# Reading a Charged, Ridged Surface: A Nanobody Against a RelE/ParE-Family Toxin

The target is a type II toxin-antitoxin system toxin of the RelE/ParE family, from Zoogloeaceae. Its binding site poses a mixed chemical problem. Helices present acidic residues beside greasy ones, while neighboring strands and loops add arginines and a histidine. A binder must pair charges with the right partners and still bury enough nonpolar surface. All structures and all effects on binding described here are computed, and none has been tested by experiment.

Target sequence: MSTRVAVRITRNFERNLDEIETFLTHADVPDAFDRLLDELSEQVIPTLERHPDIGRDYLMRPTDSIEAQLKREAVIGLLNARDDSGNIREYVLKHYLILYLWLPESLHLLAIRHQRQLAFDLGRADPAS

Starting nanobody sequence: QVQLQESGGGLVQAGGSLRLSCVASGRTISFAEMVWFRQAPGKERKFVAAIIVKYTSYAESVKGRFTISRDNAKNTVHLQMNSLKPEDTAVYYCHSDGSYDDPDYWGKGTQVTVSS

Numbering runs sequentially along each chain. Every replacement is made in the nanobody, in the best design so far, called the reference. At the start, CDR1 and CDR2 lie mainly against the target's helices, and CDR3 reaches toward its Arg8, Arg11, Arg82 and His108.

## The CDR1 aromatic and the CDR3 tip

The first mutant is F31R + S57N. In the reference, the binder's Phe31, in CDR1, packs against the target's Glu14, Leu17, Phe33 and Leu37; Ser57, at the end of CDR2, has no steady contact. The pair is predicted to diminish binding. Arg31 forms salt bridges with the target's Asp18 and Glu21 but keeps only Leu17 and Phe33 as packing partners, and Asn57 just grazes the target's Glu49. Perhaps the new charge pairs do not repay the lost aromatic packing. The reference is unchanged.

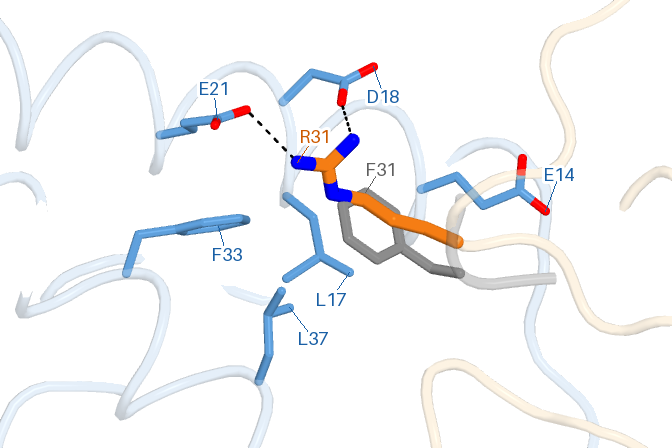
F31R beside the target's Glu14, Leu17, Asp18, Glu21, Phe33 and Leu37, with the old side chain gray, the new one orange and target residues blue. These views use one predicted model apiece and draw its polar contacts as dashes; some don't hold up in repeat predictions, and the text doesn't count them.

The next mutant, Y100M + Y105F, alters CDR3. The binder's Tyr100 packs on the target's Leu78, Arg82, Leu101 and His108, and its backbone hydrogen-bonds to Arg82 and His108. Tyr105 has no steady contact. Computed binding goes down, and the reference stays. Met100 still packs on Arg82, Leu101 and His108, but the backbone hydrogen bonds and the Leu78 contact are gone. Phe105 gains packing on the target's Arg11, while the binder's Lys54 loses its packing on Leu37. Methionine's flexible chain may fill the space less well than a rigid ring, though the two replacements cannot be separated.

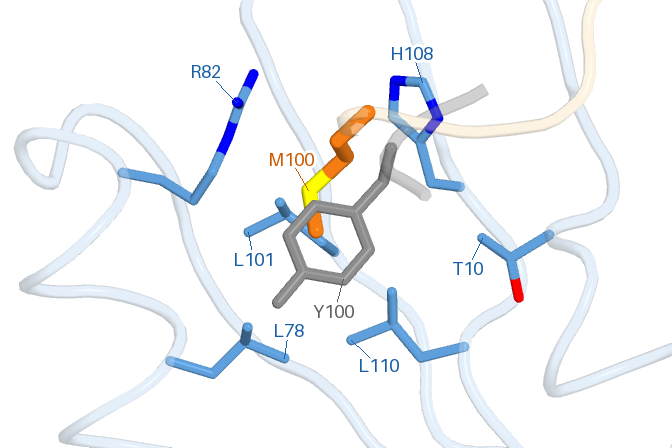
Y100M beside the target's Thr10, Leu78, Arg82, Leu101, His108 and Leu110.

## The CDR2 lysine, its neighbors and the strand edge

K54G + S99H changes two loops. The binder's Lys54, in CDR2, makes salt bridges with the target's Asp34 and Asp38, packs on Leu37 and hydrogen-bonds through its backbone to Ser41. Ser99, in CDR3, packs on the target's Thr10. The calculation strongly disfavors this mutant, so it is not carried forward. The model finds no reliable placement, leaving no new contacts to interpret. Glycine removes the charge that faced two aspartates, and histidine adds bulk at Thr10; either could contribute.

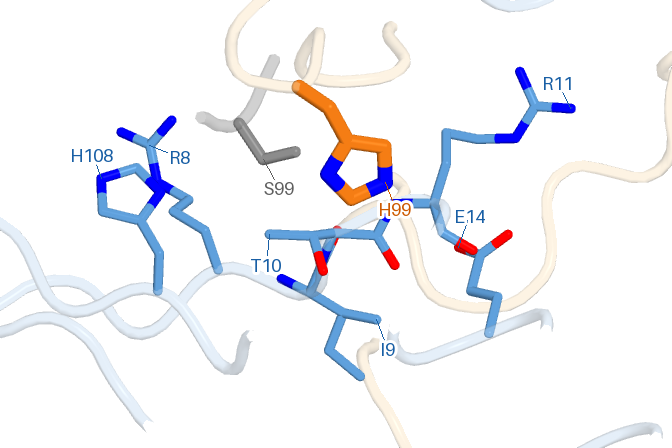
S99H laid onto the earlier design's pose, beside the target's Arg8, Ile9, Thr10, Arg11, Glu14 and His108.

I52R is a single replacement in CDR2. The binder's Ile52 packs on the target's Val7, Arg8, Ile9 and Ile45. The change is predicted to be tolerated, with binding about the same, and the reference is kept. Arg52 hydrogen-bonds to the backbone of Val7 and forms a salt bridge with the target's Glu49. Meanwhile, the binder's Tyr55 loses Ile45 and its Asp97 loses Arg8. The new polar contacts plausibly offset the lost nonpolar packing.

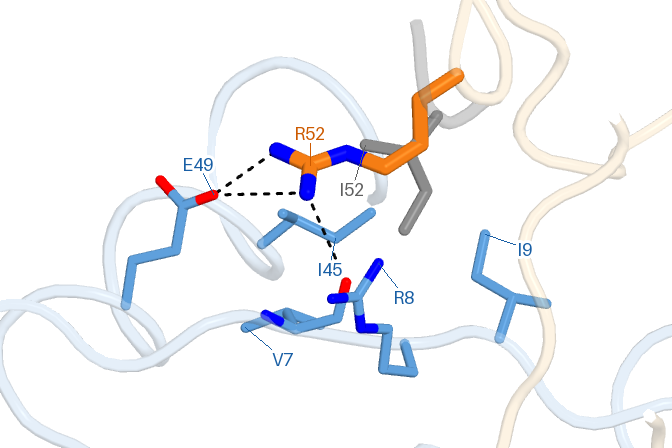
I52R beside the target's Val7, Arg8, Ile9, Ile45 and Glu49.

## Arg27 and the CDR3 pocket

R27H tests the binder's CDR1 arginine. Arg27 packs on the target's Arg11, despite the like charge, and makes a salt bridge with Glu14. The replacement is predicted to be severely damaging, and the reference stands. No dependable pose emerges. Histidine is shorter and usually mostly uncharged near neutral pH, so it may be a poor substitute in pairing with Glu14.

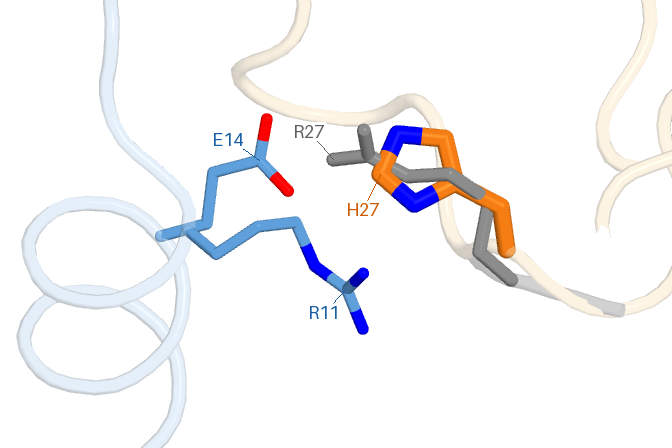
R27H laid onto the earlier design's pose, beside the target's Arg11 and Glu14.

I52A + Y100W trims one nonpolar contact and enlarges another. The binder's Ile52 still covers the target's Val7, Arg8, Ile9 and Ile45, and Tyr100 still packs on Leu78, Arg82, Leu101 and His108, with backbone hydrogen bonds to Arg82 and His108. A large predicted loss follows, and the pair is dropped. The modeled complex is too uncertain to assign contacts. Alanine offers less nonpolar surface and tryptophan needs more room, but the share of each is unknown.

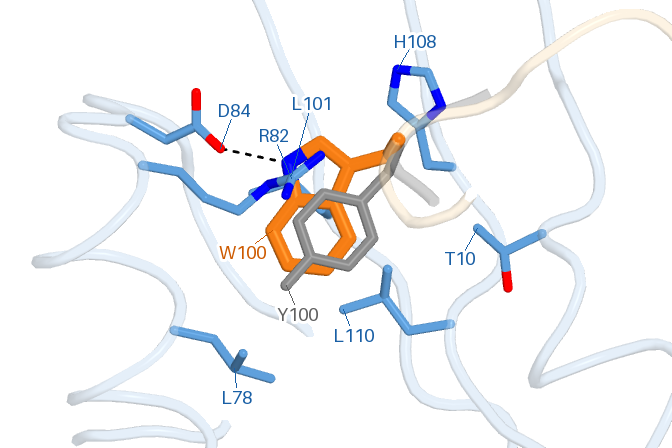
Y100W beside the target's Thr10, Leu78, Arg82, Asp84, Leu101, His108 and Leu110.

Y100N changes the same CDR3 residue alone, replacing a tyrosine that touches the target's Leu78, Arg82, Leu101 and His108. Computed binding falls steeply, and the reference remains. Again, the binding pose cannot be trusted. Asparagine is small and polar, so it probably cannot replace the tyrosine's broad packing.

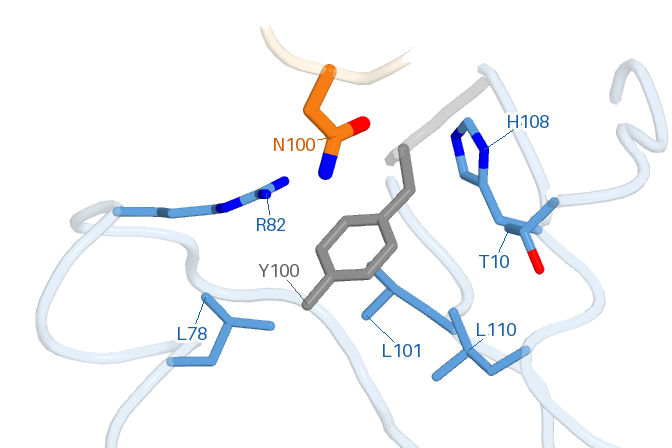
Y100N laid onto the earlier design's pose, beside the target's Thr10, Leu78, Arg82, Leu101, His108 and Leu110.

## The acidic helix and the CDR3 turn

K54Y + D101Y puts tyrosine at two charged positions. The binder's Lys54 pairs with the target's Asp34 and Asp38, packs on Leu37 and contacts Ser41 through its backbone. Its Asp101, in CDR3, packs on the target's Thr10 and Arg11, and its side chain hydrogen-bonds to the backbone of Arg11 and Asn12. The double mutant is predicted to diminish binding greatly, so neither change is retained. The prediction gives no settled interface. Both replacements remove a charge and add an aromatic ring, and the result does not show which matters more.

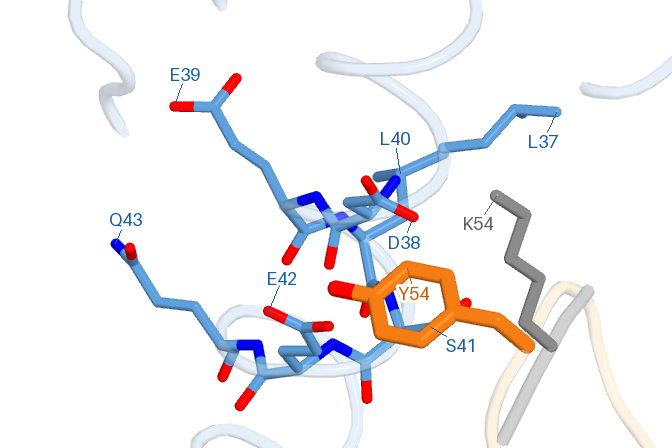
K54Y laid onto the earlier design's pose, beside the target's Leu37, Asp38, Glu39, Leu40, Ser41, Glu42 and Gln43.

R27Y returns to CDR1, where the binder's Arg27 packs on the target's Arg11 and pairs with Glu14. This replacement is heavily disfavored by the calculation, leaving the reference as it was. No contact can be assigned with confidence. Tyrosine can pack, but it lacks the positive charge that meets Glu14, a likely part of the cost.

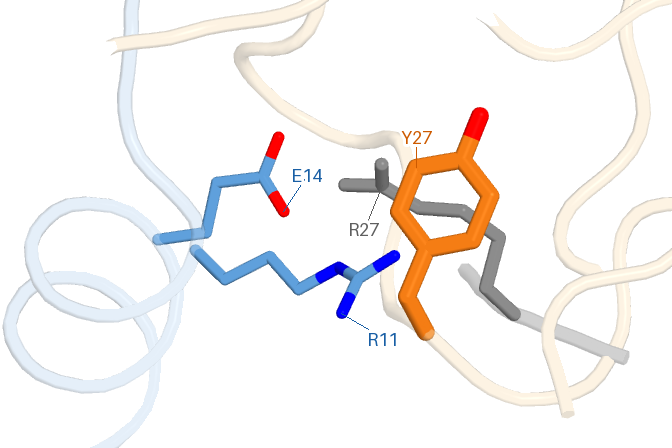
R27Y beside the target's Arg11 and Glu14.

S99R places a long, charged side chain where the binder's Ser99 packs on the target's Thr10. The predicted loss is large, and serine stays in the reference. The model does not commit to a binding arrangement. Arginine is far bulkier than serine, and this close contact may have no room for it.

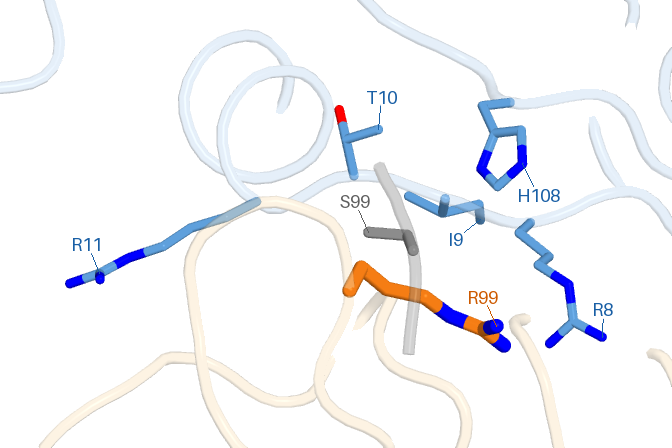
S99R beside the target's Arg8, Ile9, Thr10, Arg11 and His108.

K54H + D101Y again alters the residue facing the target's Asp34 and Asp38 together with the one contacting Thr10, Arg11 and the backbone of Asn12. Computed binding drops sharply, and the mutant is set aside. Its interface is unresolved. Histidine usually carries less positive charge than lysine, while tyrosine removes aspartate's negative charge, but the pairing hides their separate effects.

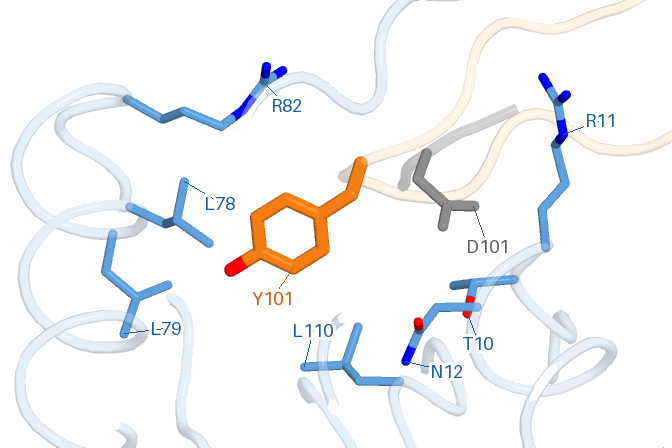
D101Y beside the target's Thr10, Arg11, Asn12, Leu78, Leu79, Arg82 and Leu110.

## The Arg82 and His108 pocket

Y100I replaces the binder's CDR3 tyrosine, which packs on the target's Leu78, Arg82, Leu101 and His108 and hydrogen-bonds through its backbone to Arg82 and His108. The mutant is predicted to boost binding and becomes the new reference. Ile100 packs on Thr10, Arg82, His108 and Leu110, and the backbone of the binder's Tyr55 gains a hydrogen bond to the target's Ser41. A compact, branched nonpolar side chain may suit this pocket, even though the listed backbone hydrogen bonds at position 100 disappear.

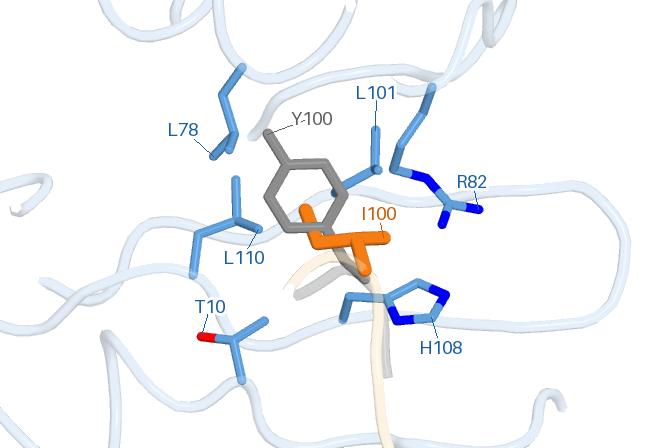
Y100I beside the target's Thr10, Leu78, Arg82, Leu101, His108 and Leu110.

## CDR2 along the Leu37 helix

K54R + S57N starts from the Ile100 reference. There, the binder's Lys54 packs on the target's Leu37, forms a salt bridge with Asp38 and makes a backbone hydrogen bond to Ser41; Ser57 has no steady contact. The pair is predicted to be advantageous and is carried forward. Arg54 keeps all these contacts and adds a salt bridge with Asp34, while Asn57 only brushes Glu49. Arginine's broad positive group may serve two aspartates well, although the mutant does not isolate its effect from that of Asn57.

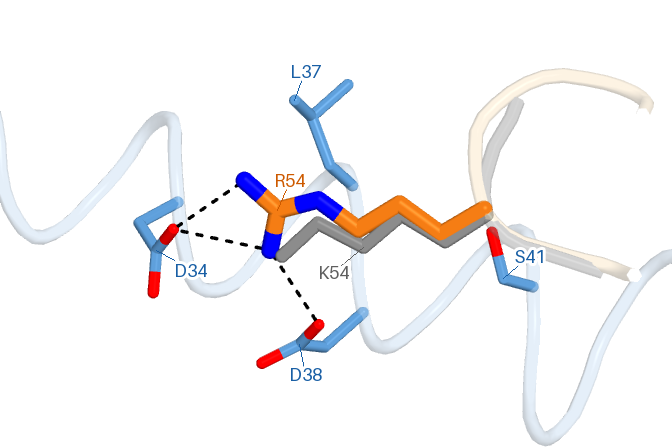
K54R beside the target's Asp34, Leu37, Asp38 and Ser41.

V53I + D97A joins a CDR2 change to one in CDR3. In the reference, the binder's Val53 packs on the target's Leu37, and its Asp97 forms a salt bridge with Arg8. The result is a predicted gain, and both replacements enter the reference. Ile53 now packs on Ile9, Leu37 and Leu40, whereas Ala97 has only a marginal contact with Arg8. The larger nonpolar side chain may outweigh the lost salt bridge, but the replacements were not tried separately.

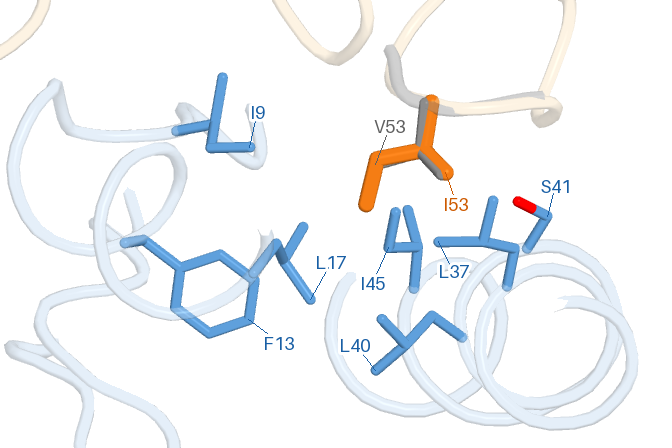
V53I beside the target's Ile9, Phe13, Leu17, Leu37, Leu40, Ser41 and Ile45.

## The arginine-rich edge

R27P + I52E alters CDR1 and CDR2. The binder's Arg27 packs on the target's Arg11 and pairs with Glu14, while Ile52 now packs on Ile9 and Ile45. The double mutant is predicted to be highly damaging, so the reference does not change. No credible pose is available. Proline removes a positive charge, and glutamate puts a negative one against nonpolar residues; both are plausible problems.

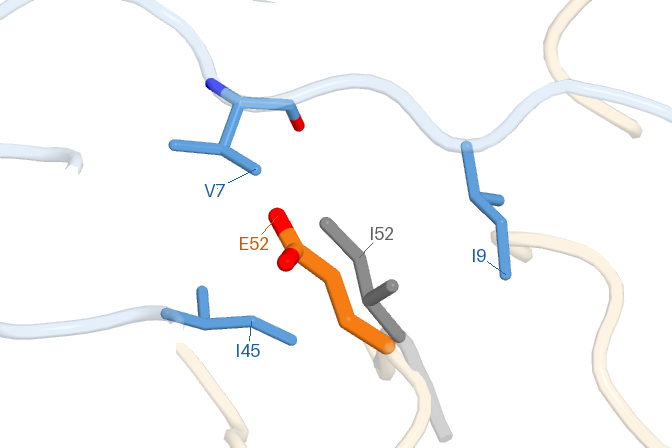
I52E laid onto the earlier design's pose, beside the target's Val7, Ile9 and Ile45.

E33D + D101N makes two modest changes. The binder's Glu33, in CDR1, forms a salt bridge with the target's Arg8. Asp101 packs on Thr10 and Arg11, and its side chain hydrogen-bonds to the backbone of Arg11 and Asn12. Computed binding is essentially level, and the reference is retained. Asp33 makes only light contact with Val7, Arg8 and Ile9, and Asn101 has just a faint contact with Leu78. Elsewhere, the binder's Phe31 gains Glu14, Ile100 trades Leu110 for Thr10, and Asp102 gains a side-chain hydrogen bond to the backbone of Arg11. These gains may offset the losses.

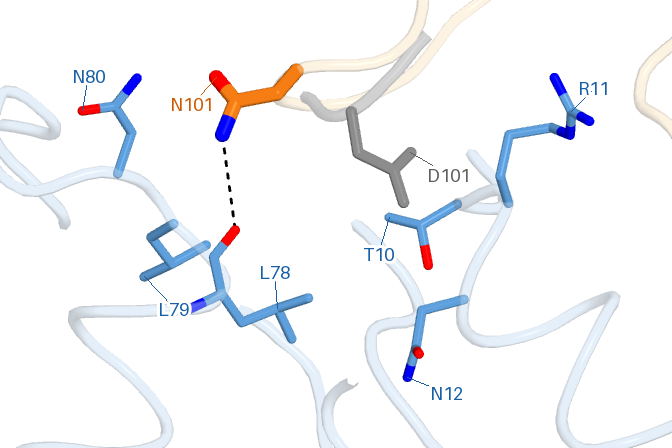
D101N beside the target's Thr10, Arg11, Asn12, Leu78, Leu79 and Asn80.

## The assembled interface

The overall best design carries Y100I, K54R, S57N, V53I and D97A, and its predicted gain over the starting nanobody is large.

Final nanobody sequence: QVQLQESGGGLVQAGGSLRLSCVASGRTISFAEMVWFRQAPGKERKFVAAIIIRYTNYAESVKGRFTISRDNAKNTVHLQMNSLKPEDTAVYYCHSAGSIDDPDYWGKGTQVTVSS

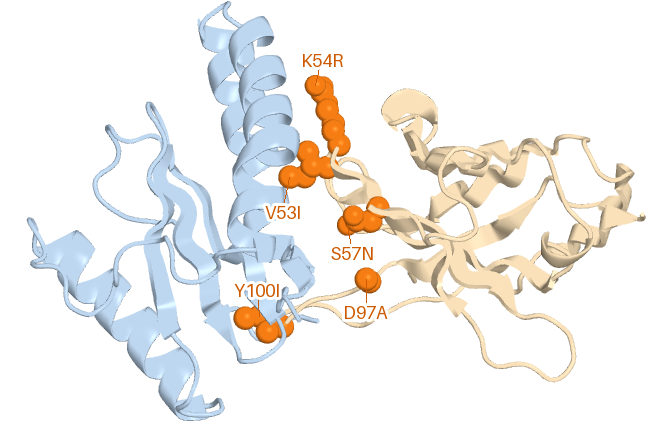
The whole final complex, with the target pale blue, the binder pale orange and the side chains that differ from the start shown as orange spheres.

## What this target wants from a binder

The predictions favor a binder that matches charge locally and fills the nonpolar gaps between charges. At position 27, they favor arginine beside the target's Arg11 and Glu14: histidine and tyrosine each fare far worse alone, as does proline in a pair. At position 54, arginine suits Asp34, Leu37 and Asp38, while glycine, tyrosine and histidine appear only in strongly disfavored pairs.

Position 100 favors compact, nonpolar isoleucine near Arg82, His108 and Leu110. Asparagine is a poor choice there; methionine and tryptophan also fare badly, but only in pairs. Position 99 favors small serine against Thr10, since arginine alone is strongly disfavored and histidine fails in a pair.

Phe31 and Ile53 supply nonpolar contact around Leu37, though the evidence for each comes from paired changes. Position 52 is more permissive: isoleucine packs well and arginine is tolerated, whereas alanine and glutamate occur only in damaging pairs. Asp101 is best kept away from tyrosine, with the same caution about pairing, and its change to asparagine is tolerated alongside E33D. The salt bridge from Asp97 to Arg8 seems dispensable when Ile53 is present. Overall, the predictions advise against giving up the positive charges that face acidic residues, crowding Thr10, or assuming that a new salt bridge will repay lost packing.